# Reading antibody substitutions against a bacterial lipoprotein

The target is a bacterial lipoprotein: MGSSAGNMPPTVKVAGGTLTDPQGLTLYTFDRDTAGKSACNGGCATNWPPLMAAPGTSAMGDYSVITRDDGAKQWAYRGKPLYRFSKDAKPGERTGDNFNNAWHAATP

The starting binder is an antibody Fv: VH: QVQLVESGGGVVQPGRSLRLSCAASGFTFKDDDMHWVRQAPGKGLEWVAVISGGSGKTYSVDSVKGRFTISRDNSKNTLFLQMNSLRAEDTAVYYCAKELLGYYGGNYMDVWGQGTTVTVSS VL: QSVLTQPPSVSAAPGQKVTISCSGSSSISEFYHFSWYQQLPGTAPKLLIYDDNKRPSGIPDRFSGSKSGTSTTLGITGLQTGDEADYYCGTFDNSLKGVVFGGGTKLTVL

In silico complex, binder last:
Amino acid sequence: MGSSAGNMPPTVKVAGGTLTDPQGLTLYTFDRDTAGKSACNGGCATNWPPLMAAPGTSAMGDYSVITRDDGAKQWAYRGKPLYRFSKDAKPGERTGDNFNNAWHAATP
Amino acid sequence: QVQLVESGGGVVQPGRSLRLSCAASGFTFKDDDMHWVRQAPGKGLEWVAVISGGSGKTYSVDSVKGRFTISRDNSKNTLFLQMNSLRAEDTAVYYCAKELLGYYGGNYMDVWGQGTTVTVSS
Amino acid sequence: QSVLTQPPSVSAAPGQKVTISCSGSSSISEFYHFSWYQQLPGTAPKLLIYDDNKRPSGIPDRFSGSKSGTSTTLGITGLQTGDEADYYCGTFDNSLKGVVFGGGTKLTVL
Repeated sequence: MGSSAGNMPPTVKVAGGTLTDPQGLTLYTFDRDTAGKSACNGGCATNWPPLMAAPGTSAMGDYSVITRDDGAKQWAYRGKPLYRFSKDAKPGERTGDNFNNAWHAATP
Repeated sequence: QVQLVESGGGVVQPGRSLRLSCAASGFTFKDDDMHWVRQAPGKGLEWVAVISGGSGKTYSVDSVKGRFTISRDNSKNTLFLQMNSLRAEDTAVYYCAKELLGYYGGNYMDVWGQGTTVTVSS
Repeated sequence: QSVLTQPPSVSAAPGQKVTISCSGSSSISEFYHFSWYQQLPGTAPKLLIYDDNKRPSGIPDRFSGSKSGTSTTLGITGLQTGDEADYYCGTFDNSLKGVVFGGGTKLTVL
């Protein structure tokens, strides 16, 4: 039961010092992204699935919602869009951390 | 067209410093990750350093950590490599390179400069 | 640590096909992707293949790439004398926190 969770999206948890989805899969940021804009589209997004936000979702605390190139909504933390990594199979895996020096496990 | 032009190479004694520059044109410089890659005479390619276009994070090969600093000035479309405490093994042609973002998240160098030569000898 | 191993040289006649192998050590993650670079004598490298099998604009389709686990292969068909060059594979190595290149393969067109 997380304190201060009232400003955290229901699809984001903190486990092991990183942000995770509700199943405990690690969330990542991408160094090419700029505030409010994802550079990871198409095939990139297949490998690094965006953490989707439902249409009409409002910002919550340090979390905001961006619009992707295809119109879908994605969660961002402190302006950085959030993703999963397709090769992480189990909760707690962080095989995407420092991938290509460009992908990093997101920390609170 | 995309162009990268390196400058600042030369002959220096061990322990001295050089600053390399790479002038970029033909693309939105501030958005792209930029690399330095070197090639010692008669040898293969060795990656040296990268600087992120977005966050400005930097990474470098262990052999140059603490001695070389990659930086950029986005207002002048210029990439730099500050090379301190130079050693004979740093002798190489130094290339700057622009990263191509692939579907899997980058580290491909699609445009290279012609290189600038650094020679470290007594 | 991580090593990309290439044969030092390969050769073939004009018009023929050649392949150049690049084998990653056990420390190379199977999740990382490969690139190939051509370096003509006296020139800067040029990207031939990225994302394992994709060609940048201007690279003819007689150049191809493939990936199998932690290894990659460059294929060149219809060899021309202008293909005589050094060829380097590249990938990311997290243990080094950087890009690694193979040692290079010299292609001779006889």

Every structure and outcome here is a computed prediction, with no experiment to confirm it.

## Round 1: L:F31→D

L:F31 in CDR-L1 rests against target T95. (H: and L: mark the binder's heavy and light chains, target residues have no prefix, and each chain is numbered sequentially.) How would aspartate here change engagement with the target?

It weakens predicted engagement, and no reliable bound arrangement emerges. A charged group may be a poor replacement for a nonpolar contact. The starting design remains the template, the best design so far, on which each substitution is made.

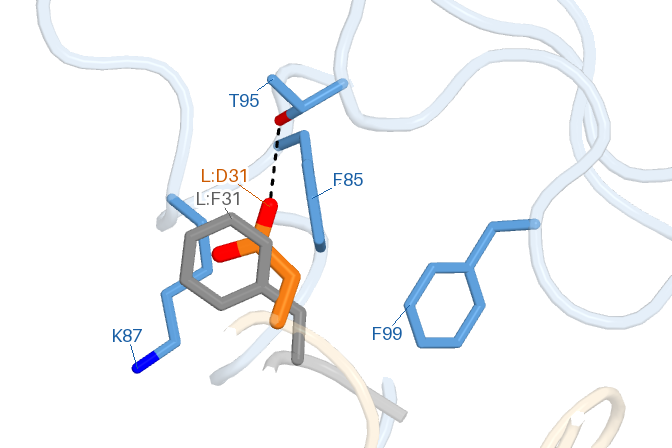
L:F31→D near F85, K87, T95 and F99, with the old side chain gray, the new one orange and target residues blue. Here and below, any dashes link polar atoms that lie close in one sampled model; the description keeps to bonds found in a majority of the models.

## Round 2: L:F31→R

Arginine puts a positive charge in place of the same ring beside T95. What consequence do you predict?

Probably weaker engagement, again without a dependable placement. Since both charges fare worse, the site may prefer an uncharged side chain.

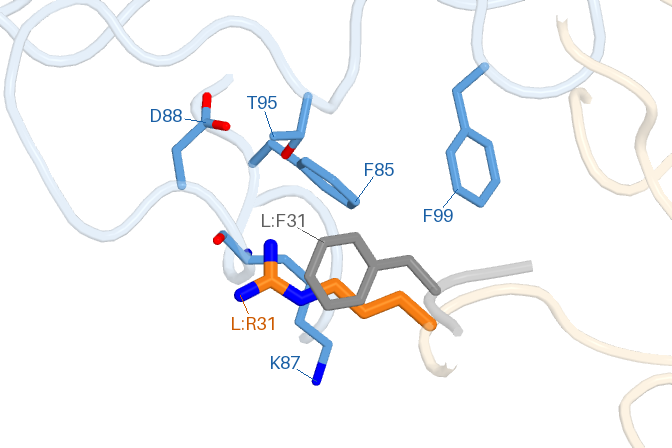
L:F31→R, laid onto the template's pose, near F85, K87, D88, T95 and F99.

## Round 3: L:F31→W

Tryptophan offers T95 a larger aromatic surface than L:F31 does. Is binding up, down or flat?

Down, in the prediction. The complex is too uncertain to read contacts from, but the double ring may be too bulky for the site.

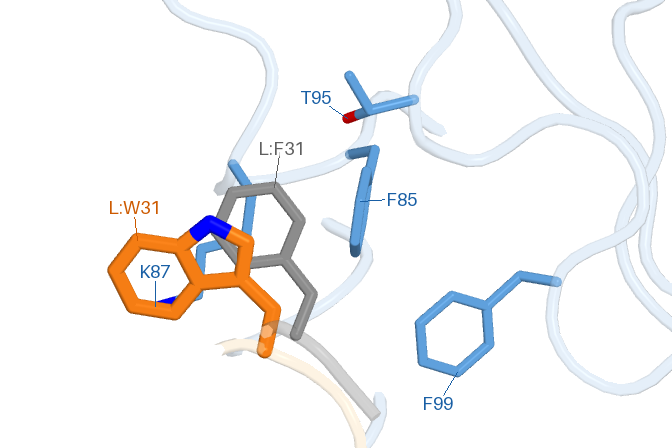
L:F31→W, overlaid on the template's pose, with F85, K87, T95 and F99.

## Round 4: L:G98→N

L:G98 in CDR-L3 only grazes N101. How would asparagine change engagement?

It weakens modelled engagement and leaves the binder's placement uncertain. Glycine's faint contact does not explain the loss.

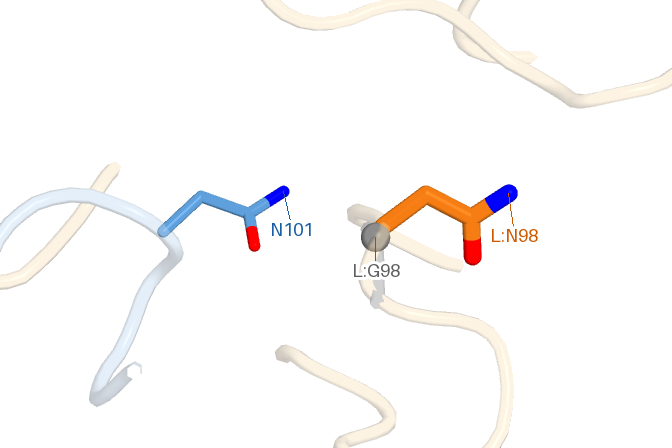
L:G98→N beside target N101.

## Round 5: H:K57→Q

H:K57 in CDR-H2 lies against target D31 and forms a salt bridge with it. Can you predict the consequence of glutamine?

Probably much weaker engagement, with no trustworthy pose. Glutamine is long and polar but neutral, so losing the positive charge opposite D31 is the likely cause.

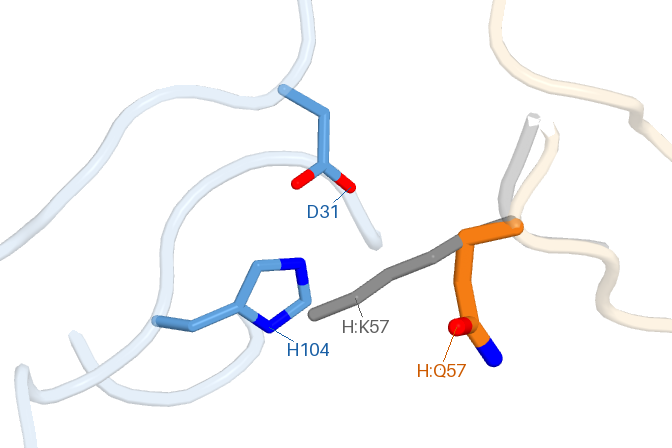
H:K57→Q, laid onto the template's pose, near target D31 and H104.

## Round 6: H:L101→W

H:L101 in CDR-H3 nestles against target F30 and R32. Does binding go up, go down or stay flat with tryptophan?

Predicted binding goes down, and the binder cannot be placed with confidence. A space that suits leucine may not accommodate a broad, rigid ring system.

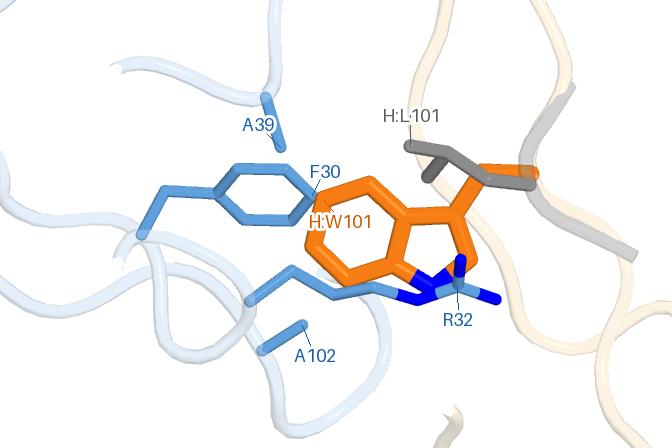
H:L101→W, overlaid on the template's pose, among F30, R32, A39 and A102.

## Round 7: L:F92→Y

L:F92 in CDR-L3 lies across N100 and N101. How would tyrosine, which adds only a hydroxyl, change engagement?

It weakens computed engagement, and no clear pose results. The hydroxyl may crowd its neighbours or be shielded from water without finding a hydrogen-bond partner.

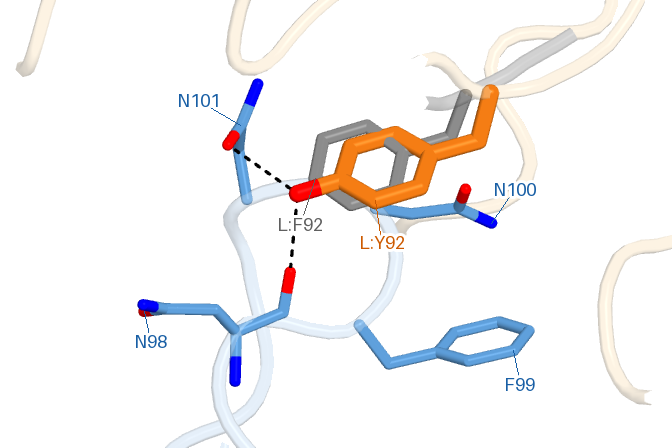
L:F92→Y with target N98, F99, N100 and N101.

## Round 8: L:F31→L

The template still has L:F31 against T95. What do you predict for leucine?

Probably stronger engagement, and this variant becomes the template. L:L31 keeps T95 and also meets F85, K87 and F99, while the backbone of H:Y103 gains a hydrogen bond to N47. Given the results for aspartate, arginine and tryptophan, this patch seems to favor a hydrophobic side chain of moderate size. A smaller residue can touch more of the target if its shape fits better.

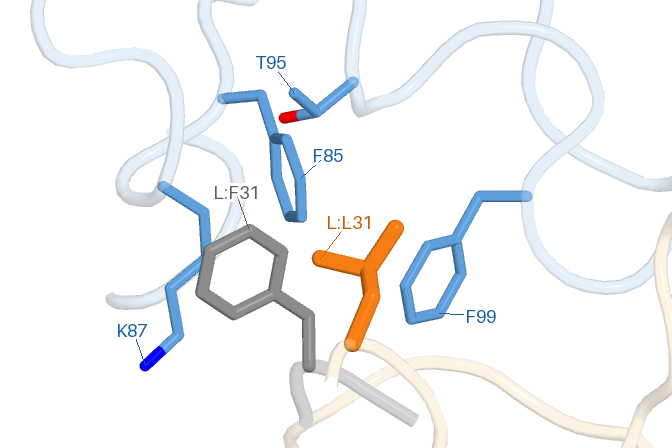
L:F31→L among target F85, K87, T95 and F99.

## Round 9: H:D32→L

H:D32 in CDR-H1 forms a salt bridge with target R32. Up, down or flat: where does leucine take binding?

Far down, by prediction. Leucine only brushes R32, and L:L31 loses its packing against F85 and F99. The charge pair probably helps position the whole binder, which would explain why removing it affects the other chain.

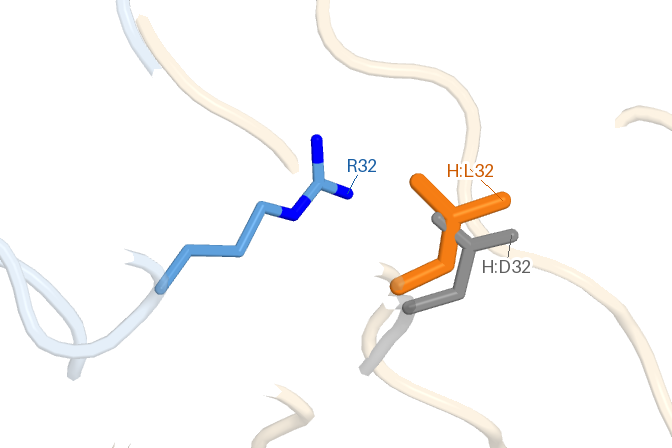
H:D32→L beside target R32.

## Round 10: H:Y103→E

H:Y103 in CDR-H3 sits against G43 and hydrogen-bonds to N47 through its own backbone. How would glutamate change engagement?

It strengthens predicted engagement and is carried forward. Both contacts survive, so neither requires the ring. Elsewhere, the backbone of H:D31 gains a hydrogen bond to R32, while H:D33 loses a salt bridge to that residue. The interface appears to resettle, though these changes do not clearly explain the gain.

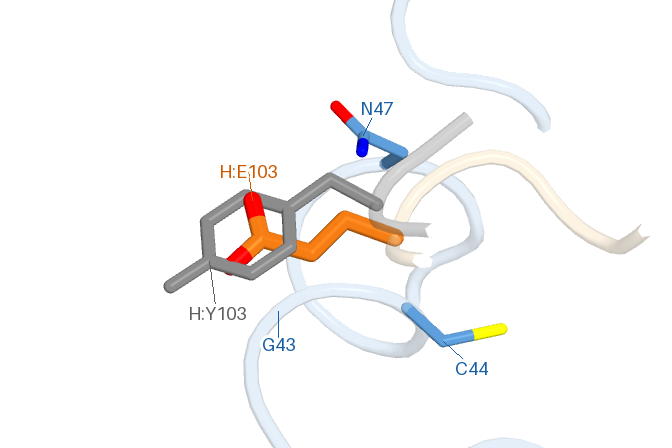
H:Y103→E near target G43, C44 and N47.

## Round 11: L:N94→S

L:N94 in CDR-L3 makes a hydrogen bond to target N98. What consequence do you expect from the shorter serine?

Probably no change in engagement, so the template keeps asparagine. Serine makes no lasting target contact, which suggests that the bond contributes little, perhaps because water can replace it.

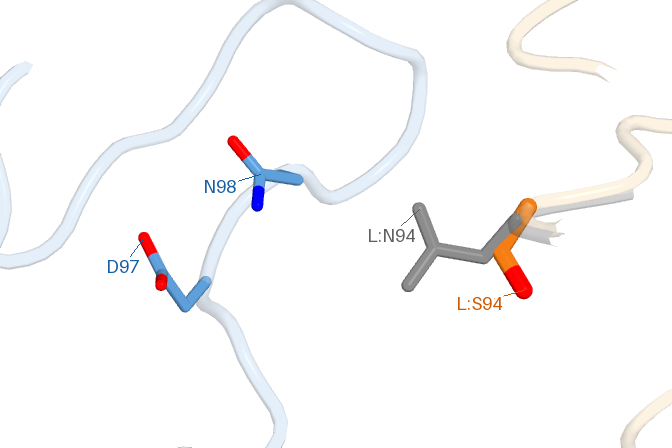
L:N94→S near target D97 and N98.

## Round 12: L:G98→N

L:G98 still just skims N101, but the template now carries L:L31 and H:E103. Is binding up, down or flat with asparagine in this setting?

About flat in the prediction, and glycine stays. Asparagine also scarcely reaches N101, although L:K97 gains packing against target N98. The same substitution ranks worse in round 4, so its effect appears to depend on the surrounding design.

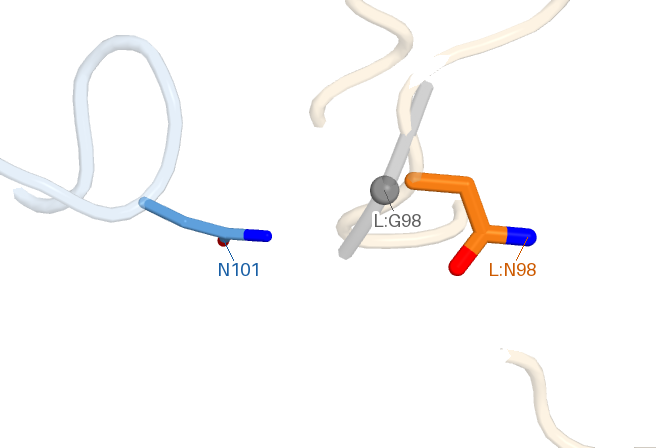
L:G98→N next to target N101.

## Round 13: L:Y32→N

L:Y32 in CDR-L1 leans on F99. How would asparagine change engagement?

It greatly weakens modelled engagement. Asparagine makes only marginal contact with F99 and N100. The backbone of H:Y104 gains a hydrogen bond to N100, but H:D31 loses its bond to R32, and H:S52 and H:S55 lose theirs to the backbone of target D31. The aromatic contact probably braces an orientation that the heavy chain also relies on.

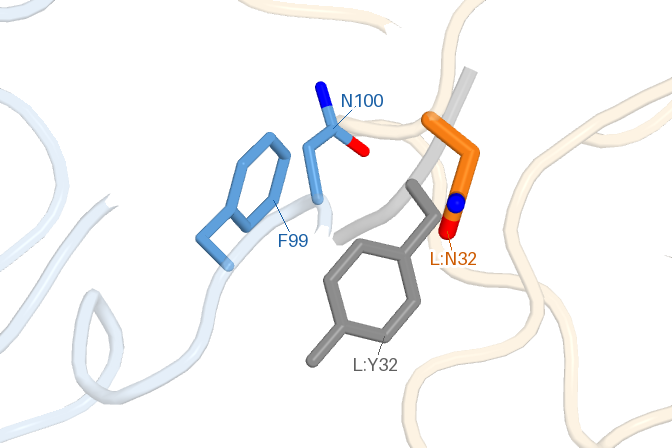
L:Y32→N with target F99 and N100.

## Round 14: H:S52→Y

H:S52 in CDR-H2 hydrogen-bonds to the backbone of target D31. What do you predict for tyrosine?

Probably far weaker engagement, and no credible bound arrangement appears. Both residues carry a hydroxyl, but tyrosine holds it much farther out, so it likely breaks the bond and crowds a close approach to the target.

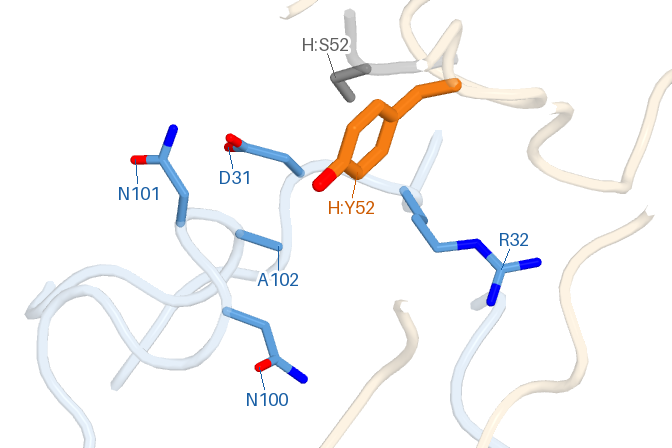
H:S52→Y among target D31, R32, N100, N101 and A102.

## Round 15: L:K97→F

L:K97 in CDR-L3 uses its backbone to hydrogen-bond to N101. Does phenylalanine send binding up or down, or leave it flat?

Computed binding goes down. The backbone bond persists and the ring adds packing against N98, so the contacts do not account for the decline. An extra contact need not make a better design.

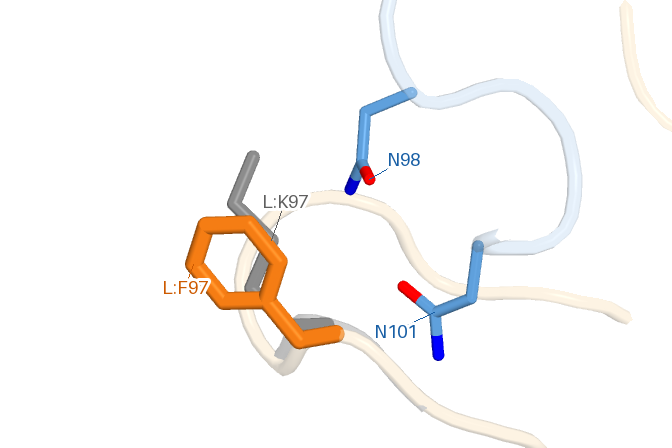
L:K97→F near target N98 and N101.

## Round 16: H:D33→S

H:D33 in CDR-H1, without its salt bridge since round 10, makes only glancing contact with R32. How would serine change engagement?

It strengthens predicted engagement and joins the template. Serine touches R32 just as lightly, so the contacts offer no explanation. One possibility is that removing a poorly paired charge next to H:D31 and H:D32 eases repulsion.

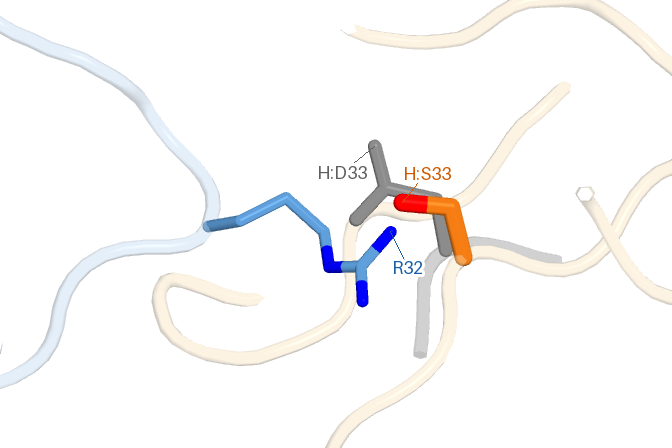
H:D33→S beside target R32.

## Round 17: H:K30→S

H:K30 in CDR-H1 has no persistent contact with the target. Can you predict the effect of serine?

Probably no change in engagement, and the template keeps lysine. Serine finds no stable partner either, as would be expected for a position outside the interface.

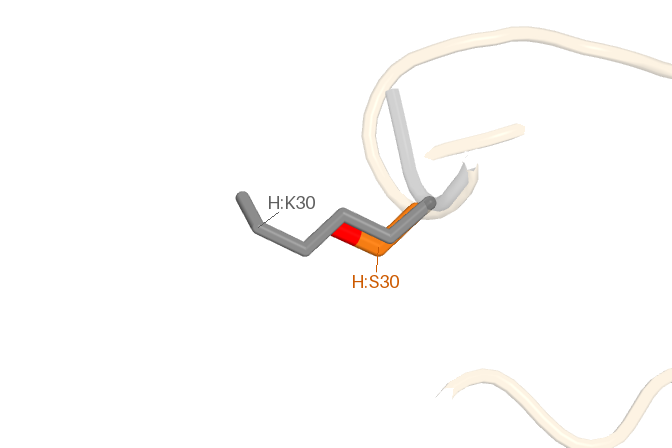
H:K30→S, with no target residue near enough to be drawn.

## Round 18: L:G98→A

Alanine adds a methyl group to L:G98, at the fringe of N101. Up, down or flat?

Predicted binding goes up, and the substitution is kept. Contact with N101 stays faint and does not explain the gain. A methyl may steady the loop without the size and polarity of asparagine, which brings no benefit in either setting.

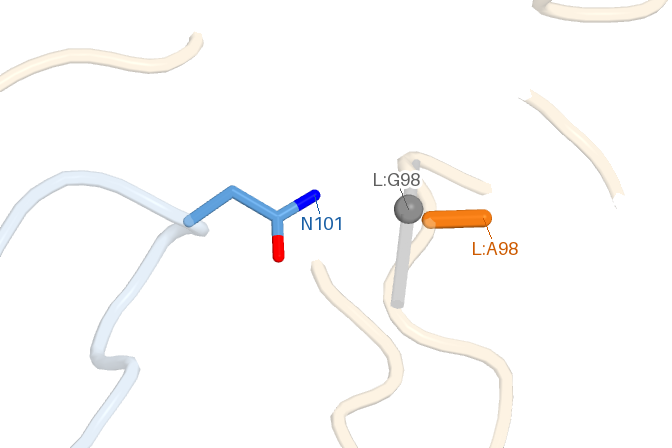
L:G98→A beside target N101.

## The resulting design and the target's preferences

The best design of the series combines L:F31→L, H:Y103→E, H:D33→S and L:G98→A. It ranks far above the start in predicted binding, and its interface is modelled with confidence.

Its sequence is: VH: QVQLVESGGGVVQPGRSLRLSCAASGFTFKDDSMHWVRQAPGKGLEWVAVISGGSGKTYSVDSVKGRFTISRDNSKNTLFLQMNSLRAEDTAVYYCAKELLGEYGGNYMDVWGQGTTVTVSS VL: QSVLTQPPSVSAAPGQKVTISCSGSSSISELYHFSWYQQLPGTAPKLLIYDDNKRPSGIPDRFSGSKSGTSTTLGITGLQTGDEADYYCGTFDNSLKAVVFGGGTKLTVL

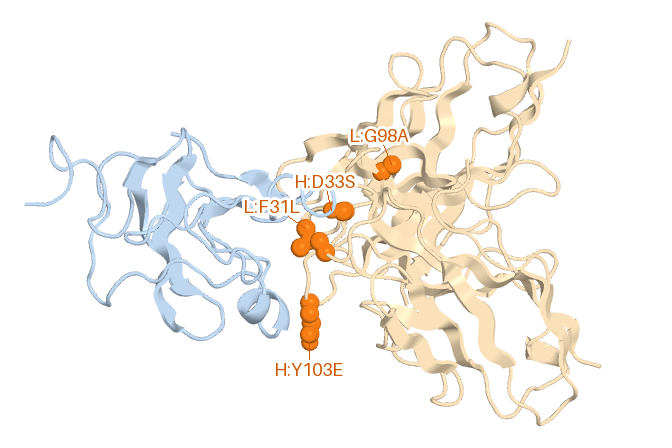
The whole final complex, with the target pale blue, the binder pale orange and side chains that differ from the start as orange spheres.

Around target D31 and R32, the predictions favor complementary charges and a close fit. H:D32 and H:E99 form salt bridges with R32, H:L101 fits against F30 and R32, and the small H:S52 and H:S55 bond to the backbone of target D31. Lysine is strongly preferred to glutamine at H:57 in the starting design, although in the final one it rests against D31 without the salt bridge.

Around target F99, they favor well-sized hydrophobic and aromatic side chains: leucine at L:31, tyrosine at L:32, and phenylalanine at L:92 across N100 and N101. CDR-H3 adds hydrogen bonds from its backbone to N47, W48 and W103, with glutamate preferred to tyrosine at H:103. Where contact is light, serine at H:33 and alanine at L:98 are favored, while H:30 and L:94 tolerate serine.

The predictions argue most strongly against removing the charge of H:D32 or H:K57, giving up the ring of L:Y32, or putting a bulky residue at H:52. They also disfavor charge at L:31, tryptophan at L:31 or H:101, tyrosine at L:92 and phenylalanine at L:97.